# Fitting an antibody to the strands of a carboxypeptidase-like regulatory domain

A protein surface built largely from β-strands poses a mixed chemical problem. Its leucines, valines and aromatic rings invite nonpolar cover, yet the backbone groups, histidines and charged side chains among them pay a price if they lose water without gaining a partner. That was the problem at this site on a carboxypeptidase-like regulatory domain-containing protein from Paraburkholderia, whose sequence here may represent a single domain.

The target: MNKYPLVLEFVGRTDAGNDYLADVPVTISDSHGKDLLSTKSDGPFMLVSLPHGRYVVTATYNGNTRHREVNITGTMHAHEIFAWPM

The starting antibody Fv: VH: QVQLQQSGPGLVKPSQTLSLTCGISGDSASLSGYRWNWLRQSPSRGLEWLGRTFVFRRVYNDYAVSMKSRITINPDTSRNQFSLQLNSVTPEDTAVYYCARFISVVTIFGTIVDYVWGRGTLVTVSS VL: QSVLTQPPSASGTPGQRVTISCSGSSSNIGRSKVNWYQQVPGKPPKLLIYYNNNRPSGVSDRFSGSKSGTSASLAISGLQSEDEADYYCEALDGSLRSPVFGGGTKLTVL

Predicted structure:
Amino acid sequence: MNKYPLVLEFVGRTDAGNDYLADVPVTISDSHGKDLLSTKSDGPFMLVSLPHGRYVVTATYNGNTRHREVNITGTMHAHEIFAWPM
Amino acid sequence: QVQLQQSGPGLVKPSQTLSLTCGISGDSASLSGYRWNWLRQSPSRGLEWLGRTFVFRRVYNDYAVSMKSRITINPDTSRNQFSLQLNSVTPEDTAVYYCARFISVVTIFGTIVDYVWGRGTLVTVSS
Amino acid sequence: QSVLTQPPSASGTPGQRVTISCSGSSSNIGRSKVNWYQQVPGKPPKLLIYYNNNRPSGVSDRFSGSKSGTSASLAISGLQSEDEADYYCEALDGSLRSPVFGGGTKLTVL
């Protein structure tokens, strides 16, 4: 297991603050566009272990798709927050 | 491989503050980047989650709604430990207290887990 | 009262199959994954099943889990005397941030 997994966080932004989300479909692709995994979150946080390299994380909530480019170095956790207006 | 070592007094008087510390040692024992939990267990209430700290660039704490007014969890990355403070205790707070690290990690080969519990500390709240 | 409902006890004889139920709601089990823990007296709980139906390394394939709707079930096949323990289910509450547990089931091997 990678010592510093990628941390993904899923929130809905409201006038009263952030609501945490679940059952968010997530796809992770390598730098060449190859899909490496597809899953759904089971809560507002998802830890992902990936080899060193560059990846694109794609998450969709209520038909709205967002992308994050991440660089996995193994020296610190990458943290990506996916936020959708609610 | 990760070991959790709990410390703190086993007897606390009513209305005082219960304080426990969980030290983290072993391989892959970094406090940062993982969720660190406090739980307790008593015959009358069973197993209860109290709260969690997650340290990543900043501190994210979550507390059980029932405990939110009385509980504080503090990470200390320099000493590689995290603490529990529960204010204004009553005899109903008598329980075995556990610290724990709960990891679920998604990989290209599926999800793997690593759940580690401390041995537990009986804390009695009595005069 | 526990948020998740388990029978307080269950029993079986060696070699039999036993199931333990866990009932919740659409806001907890219906939206999250269910874990199961085994607890032998004097020790902390041990993760037995995670993510509804997965076994951690070192857990016998005699243990299996399932989830349907707002309920979950733990099955123990080929019952053995060392299976005598307390069993707890766990899911996330409606906020999806807080674990909630069943009240536990004491399994007796007759």
């Amino acid at each position: 297991m990678n010592k510093y997994p990628l941390v993904l966080e899923f929130v809905g932004r409201t006038d009263a603050g952030n609501d945490y989300l679940a059952d968010v479909p997530v796809t992770i692709s390598d730098s060449h566009g190859k899909d490496l995994l597809s899953t759904k979150s089971d809560g507002p946080f998802m830890l992902v272990s990936l080899p060193h390299g560059r990846y694109v994380v794609t998450a969709t909530y209520n038909g709205n798709t967002r992308h994050r480019e991440v660089n996995i170095t193994g020296t610190m956790h990458a943290h990506e927050i996916f936020a959708w207006p609610m | 491989q990760v070991q959790l070592q709990q410390s703190g007094p086993g007897l606390v008087k009513p209305s005082q503050t219960l304080s426990l510390t969980c030290g983290i040692s072993g391989d892959s024992a970094s406090l940062s980047g993982y969720r660190w939990n406090w739980l307790r267990q008593s015959p009358s209430r069973g197993l209860e989650w109290l709260g969690r700290t997650f340290v990543f660039r900043r501190v994210y704490n979550d507390y059980a709604v029932s405990m939110k007014s009385r509980i504080t969890i503090n990470p200390d990355t320099s000493r590689n430990q995290f603490s529990l403070q529960l204010n204004s205790v009553t005899p109903e707070d008598t329980a075995v207290y556990y610290c724990a690290r709960f990891i679920s990690v998604v990989t290209i080969f599926g999800t793997i887990v690593d759940y580690v519990w401390g041995r537990g500390t009986l804390v009695t709240v009595s005069s | 009262q526990s948020v998740l409902t388990q029978p307080p006890s269950a029993s079986g004889t060696p070699g039999q199959r036993v199931t333990i139920s866990c009932s919740g709601s659409s806001s907890n089990i219906g939206r999250s994954k269910v874990n199961w823990y085994q607890q032998v007296p004097g020790k902390p709980p041990k993760l037995l099943i995670y993510y509804n139906n997965n076994r951690p390394s070192g857990v016998s394939d005699r243990f299996s889990g399932s989830k349907s709707g707002t309920s979950a079930s733990l099955a123990i096949s080929g019952l053995q005397s060392e299976d005598e323990a307390d069993y707890y289910c766990e899911a996330l509450d409606g906020s999806l941030r807080s674990p909630v547990f069943g009240g536990g089931t004491k399994l007796t091997v007759l």

All the structures and binding effects described here were predicted, and none was measured. A script chose the replacements, and each mutant was built from and compared with the best design so far, called the reference. Antibody residues are labelled VH or VL and numbered sequentially along each chain, without an antibody numbering scheme. Residues with no chain label belong to the target.

## 1. VH V105I

Replacing VH Val105 in CDR-H3 with isoleucine left predicted binding about the same. The valine lay against the strand formed by Leu47, Val48 and Ser49. Isoleucine, also nonpolar and β-branched, kept those neighbours and reached Met1 as well. The extra carbon fitted without an evident benefit, so the starting design remained the reference.

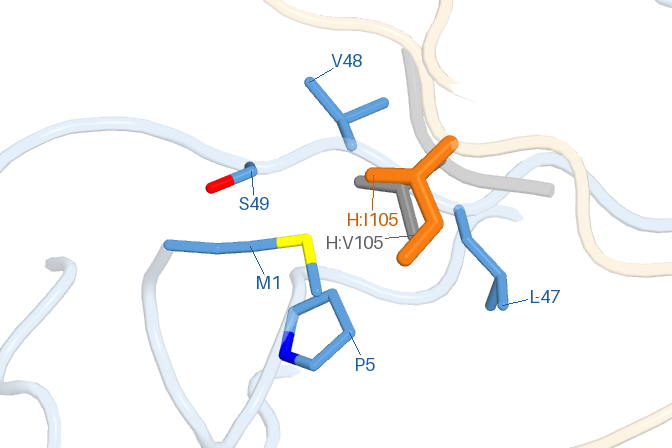
VH V105I near Met1, Pro5, Leu47, Val48 and Ser49, with the old side chain gray, the new one orange and target residues blue. The close-ups each come from a single predicted structure, whose polar contacts are dashed; only those that persist from model to model count as bonds in the text.

## 2. VH I108V

Shortening VH Ile108, further along CDR-H3, to valine made no real difference in silico. Both side chains rested on Leu36, suggesting that this contact did not need the longer branch. Isoleucine stayed.

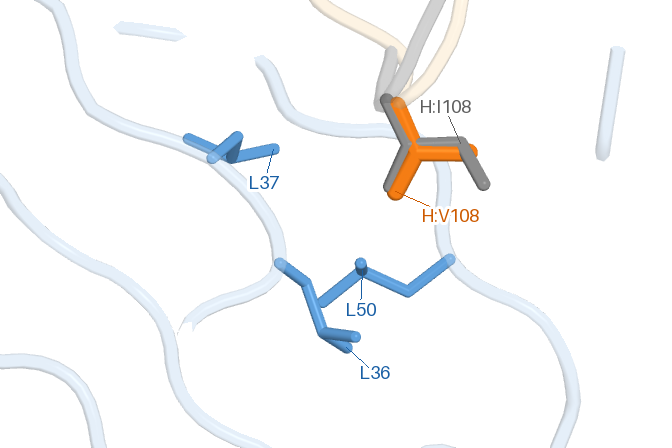
VH I108V beside Leu36, Leu37 and Leu50.

## 3. VH F56Y

The CDR-H2 mutant VH F56Y came out level with the reference by the score. Phenylalanine sat against His77, Ala78 and His79. Tyrosine retained these contacts, added Val7 and hydrogen-bonded to the backbone of Pro5 and Ala78, while VL Lys33 gained a salt bridge to Asp23. The new bonds may only have repaid the cost of taking polar groups out of water, and the replacement was not kept.

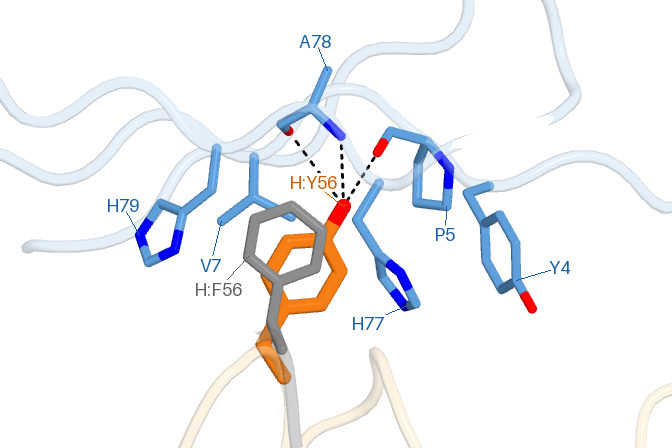
VH F56Y among Tyr4, Pro5, Val7, His77, Ala78 and His79.

## 4. VH R35S and VH V105G

The mutant combining VH R35S in CDR-H1 with VH V105G in CDR-H3 was a far poorer predicted binder. In the reference, VH Arg35 lay against Phe45 and hydrogen-bonded to its backbone, and VH Val105 covered Leu47 through Ser49. The mutant could not be placed reliably on the target, leaving no trustworthy contacts to compare.

Serine has little of arginine's reach, and glycine removes a side chain while loosening the backbone. Either loss, or both, could have been responsible, and the pair was discarded.

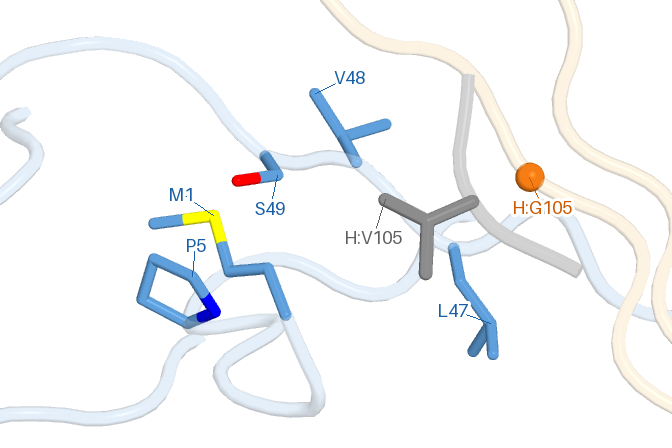
VH V105G near Met1, Pro5, Leu47, Val48 and Ser49.

## 5. VH Y34F

Removing the hydroxyl of VH Tyr34 in CDR-H1 was expected to leave affinity essentially unchanged. Tyrosine had hydrogen-bonded to the Lys3 backbone and touched Pro5, whereas phenylalanine made no consistent contact with the target. Those interactions near the target's N-terminus apparently contributed little. The reference kept its tyrosine.

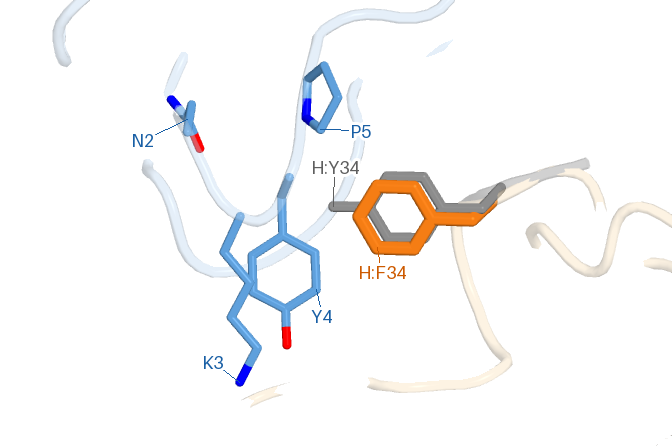
VH Y34F next to Asn2, Lys3, Tyr4 and Pro5.

## 6. VH R35K

With lysine in place of VH Arg35 in CDR-H1, the mutant outperformed the reference in silico. Lysine preserved the positive charge and the hydrogen bond to the Phe45 backbone, but gave up arginine's close packing with that residue. In CDR-H2, VH Arg57 gained contact with His79 and VH Tyr60 with Tyr20.

The slimmer side chain may have let the neighbouring loop settle against the target, although the local contacts alone did not explain the gain. This mutant became the reference.

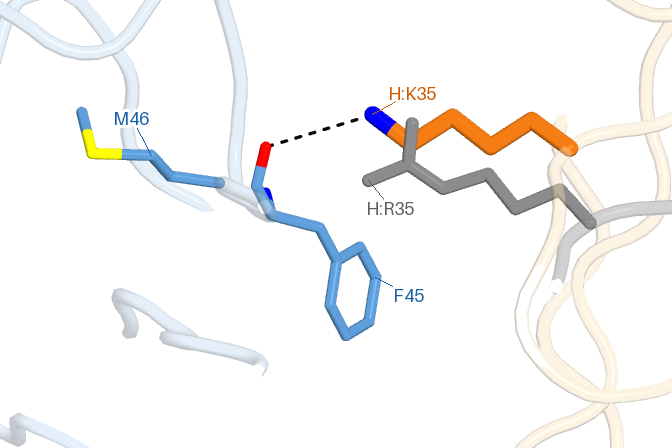
VH R35K beside Phe45 and Met46.

## 7. VH G33L

The modelled interaction got stronger when VH Gly33 in CDR-H1 became leucine. Glycine had only grazed Leu47 and His77, while leucine lay against the rings of Pro5 and His77. It plausibly filled space that glycine had left open, covering both rings without burying a polar group of its own.

The hydrogen bond from VH Lys35 to Phe45 disappeared, so the gain evidently did not require it. VH Leu33 was carried forward alongside VH Lys35.

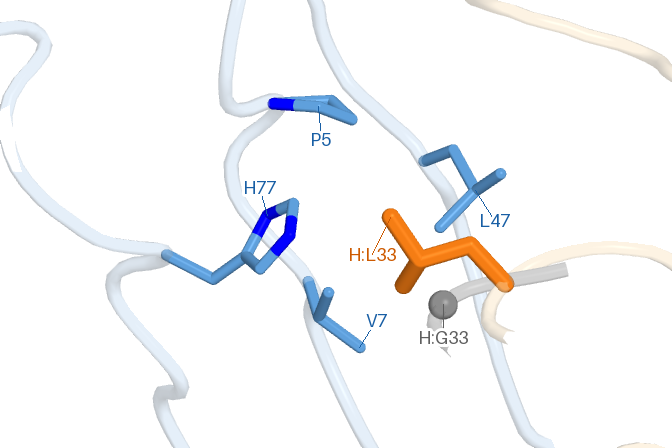
VH G33L among Pro5, Val7, Leu47 and His77.

## 8. VH I108T

Threonine at VH position 108 in CDR-H3 was neither superior nor inferior by the score. In this reference, isoleucine only brushed Leu36, Leu37, Ser49 and Leu50, and threonine settled against Leu36. With both valine and the more polar threonine tolerated, this looked like an undemanding position at the rim. The reference did not change.

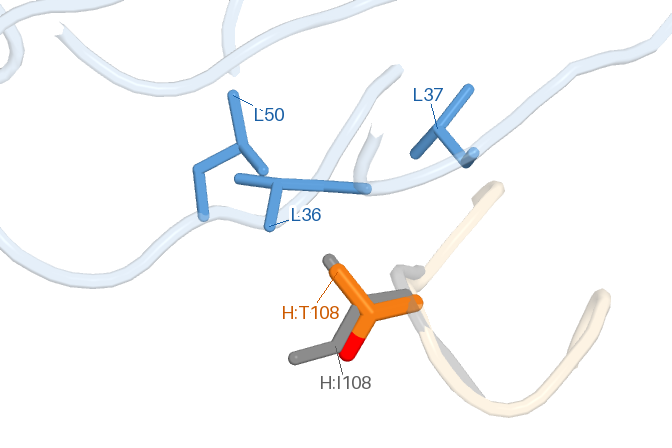
VH I108T beside Leu36, Leu37 and Leu50.

## 9. VH L33D and VL K33Y

Together, VH L33D in CDR-H1 and VL K33Y in CDR-L1 were expected to reduce affinity. Aspartate stayed against His77 and hydrogen-bonded to it, but lost leucine's contact with Pro5. In VL, a lysine that had skimmed Thr39 and Lys40 gave way to a tyrosine resting on Asp42. VH Lys35 also recovered its bond to the Phe45 backbone.

A carboxylate is costly to bury in a largely nonpolar spot, an explanation that would fit the earlier gain from leucine. The VL replacement could also have contributed, however, and neither was kept.

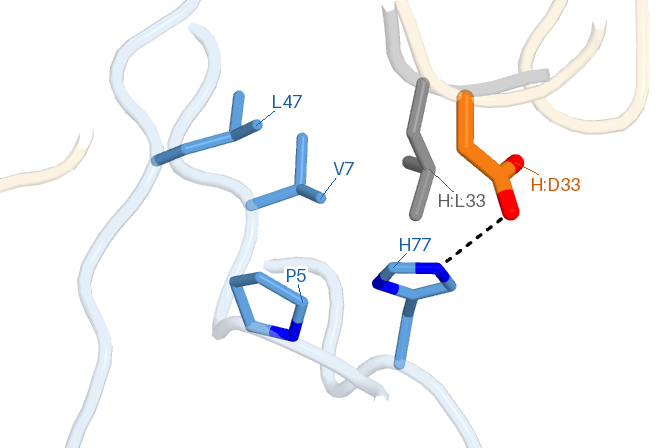
VH L33D among Pro5, Val7, Leu47 and His77.

## 10. VH I112V

Trimming VH Ile112 in CDR-H3 to valine gave a comparable predicted binder. Isoleucine had been just within reach of Met1, and valine had no lasting target contact. So marginal a touch probably offered little to lose, and isoleucine remained.

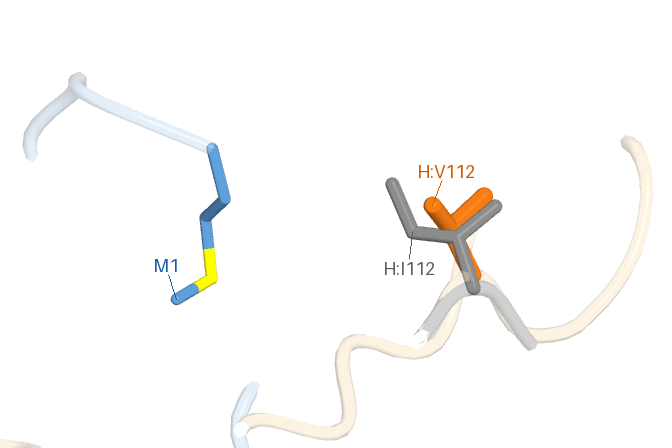
VH I112V near Met1.

## 11. VH R57N

The modelled interaction held steady when asparagine replaced VH Arg57 in CDR-H2. Arginine had both lain against His79 and hydrogen-bonded to it, while the shorter, neutral asparagine scarcely reached it. Neither the charge nor that bond seemed essential here. The reference was retained.

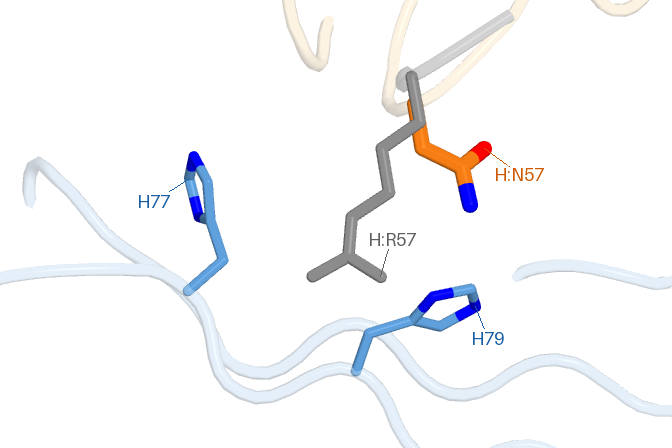
VH R57N beside His77 and His79.

## 12. VH R57K and VL L92K

Pairing VH R57K in CDR-H2 with VL L92K in CDR-L3 produced a better predicted binder. VH Lys57 reproduced arginine's packing and hydrogen bond with His79. VL Leu92 had been in faint contact with Asp42, and its lysine successor found no regular partner. Elsewhere, VH Leu33 and VH Ile103 both closed onto Leu47.

Better cover of Leu47 may have helped, as might an added positive charge in the general vicinity of Asp42, though no salt bridge appeared. Neither replacement was tested alone, so the credit could not be divided. Both entered the new reference.

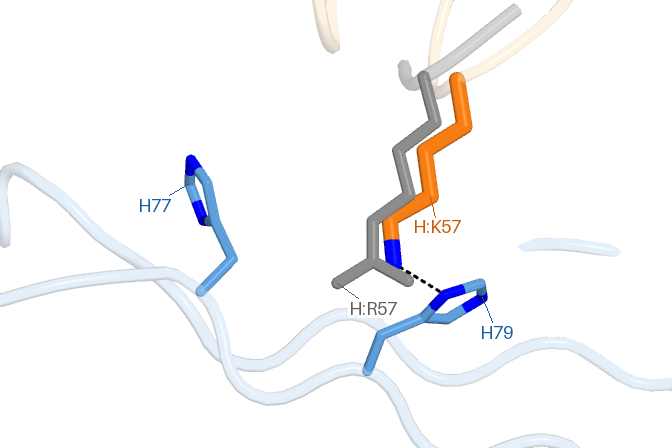
VH R57K beside His77 and His79.

## 13. VH I103L

Exchanging VH Ile103 in CDR-H3 for its isomer leucine had no appreciable effect in silico. Isoleucine sat against Leu47, whereas leucine, which branches one carbon further out, only grazed it. This contact alone was therefore unlikely to explain the preceding gain. Isoleucine was kept.

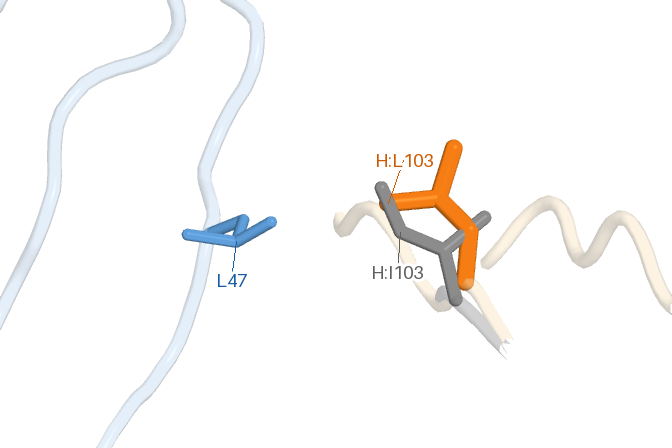
VH I103L near Leu47.

## 14. VH K57P

Proline in place of VH Lys57 in CDR-H2 underperformed in silico. It touched His79 and Phe45 but lacked lysine's hydrogen bond to His79. VH Arg58 gained a salt bridge to Glu9, while VH Leu33 and VH Ile103 drew away from Leu47 and VL Leu96 from Ala22.

Asparagine had given up the same hydrogen bond without penalty, so that loss was an unconvincing explanation. More likely, proline's constrained backbone altered the loop and shifted how the whole Fv sat. Lysine stayed.

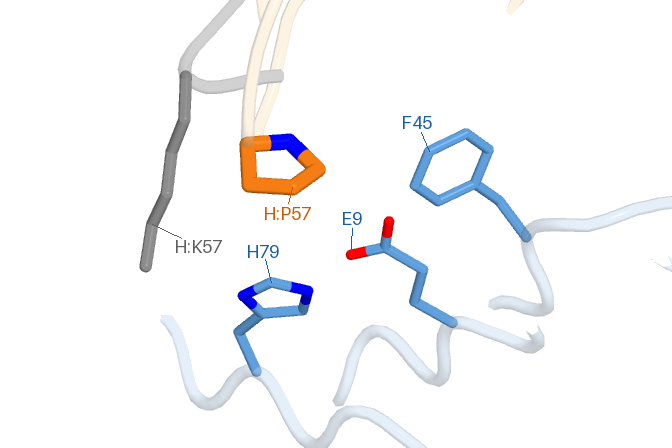
VH K57P with Glu9, Phe45 and His79.

## 15. VH F56I and VL Y51F

The modelled interaction weakened with VH F56I in CDR-H2 and VL Y51F in CDR-L2. Isoleucine kept phenylalanine's contacts with Val7, His77 and His79 and added Phe45. Without its hydroxyl, VL residue 51 lost its hydrogen bond to Asp42 and barely reached it. VL Arg97 picked up Pro44, but VH Lys57 lost His79 and VH Leu33 lost Leu47.

A flat ring may suit the two histidines better than a branched chain, and a carboxylate generally prefers a hydrogen-bond donor to a bare phenyl ring. The mutant could not distinguish these explanations and was set aside.

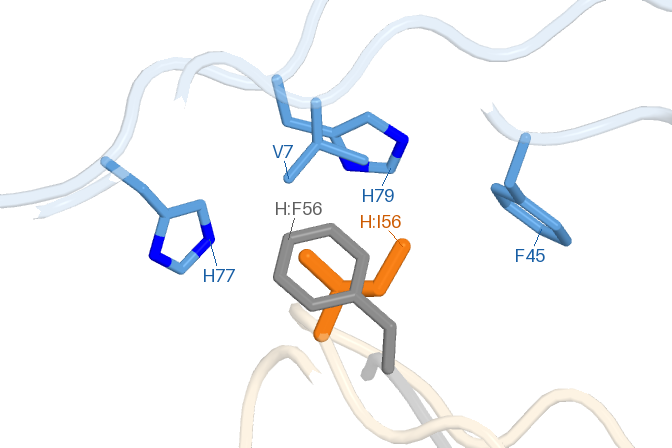
VH F56I among Val7, Phe45, His77 and His79.

## 16. VH K35R and VH I103L

Restoring arginine at VH position 35 in CDR-H1, together with VH I103L in CDR-H3, left expected affinity about where it was. VH Lys35 had no persistent target contact in this reference, and arginine re-formed the bond to the Phe45 backbone. Leucine again loosened the contact with Leu47. Because VH I103L alone had been neutral, lysine's earlier advantage seemed to depend on its surroundings. The reference stood.

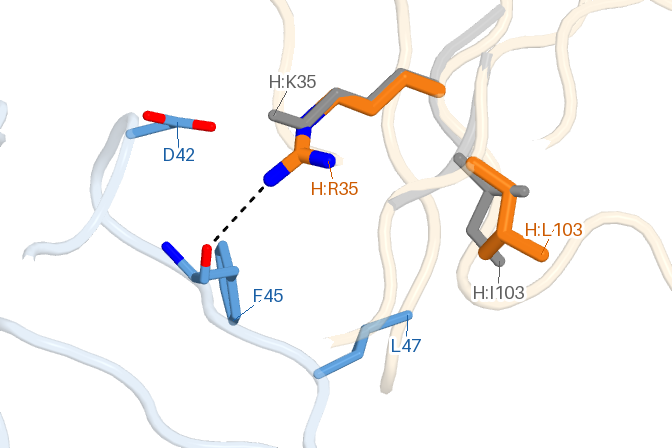
VH I103L and VH K35R with Asp42, Phe45 and Leu47.

## What this target wants from a binder

The best design was mutant 12, carrying VH G33L, R35K and R57K together with VL L92K. It was far superior to the starting Fv by the score, and its interface was predicted with confidence.

The final Fv: VH: QVQLQQSGPGLVKPSQTLSLTCGISGDSASLSLYKWNWLRQSPSRGLEWLGRTFVFKRVYNDYAVSMKSRITINPDTSRNQFSLQLNSVTPEDTAVYYCARFISVVTIFGTIVDYVWGRGTLVTVSS VL: QSVLTQPPSASGTPGQRVTISCSGSSSNIGRSKVNWYQQVPGKPPKLLIYYNNNRPSGVSDRFSGSKSGTSASLAISGLQSEDEADYYCEAKDGSLRSPVFGGGTKLTVL

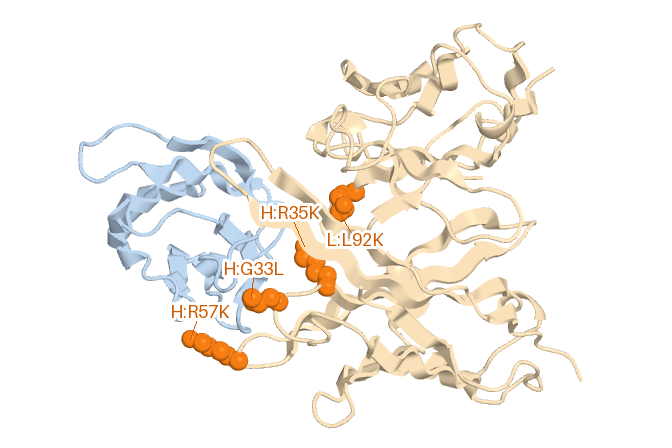
The final complex, with the target pale blue, the antibody pale orange and side chains that differ from the start shown as orange spheres.

The predictions favored a nonpolar centre built around Leu47. VH Val106 formed backbone hydrogen bonds with Leu47 and Ser49 and lay against Leu37, Thr39, Met46 and Val48, which suggested an anchor, although it was never varied. Beside it, VH position 105 accepted either valine or isoleucine. The clearest single gain in packing came from leucine at VH position 33, which ultimately bridged Pro5, Leu47 and His77.

Around that centre, the favored design placed aromatic rings at VH position 56 against Val7, His77 and His79, and at the unvaried VH positions 54 and 60 against Phe45. Phenylalanine and tyrosine both served at position 56. VL Tyr51 supplied a hydrogen bond to Asp42, and VH Arg52 another to Tyr20. Lysine or arginine suited VH position 35, while the lysines at VH 57 and VL 92 were supported only as a pair. VH positions 34, 103, 108 and 112 tolerated the modest replacements tried.

The predictions argued against proline at VH position 57, and most strongly against cutting back VH positions 35 and 105 together. Aspartate at VH 33 with tyrosine at VL 33 was also disfavored, as was isoleucine at VH 56 with phenylalanine at VL 51. Extra hydrogen bonds and salt bridges were no guarantee of a predicted gain, so the computed results favored filling nonpolar space while preserving the fit of the surrounding loops.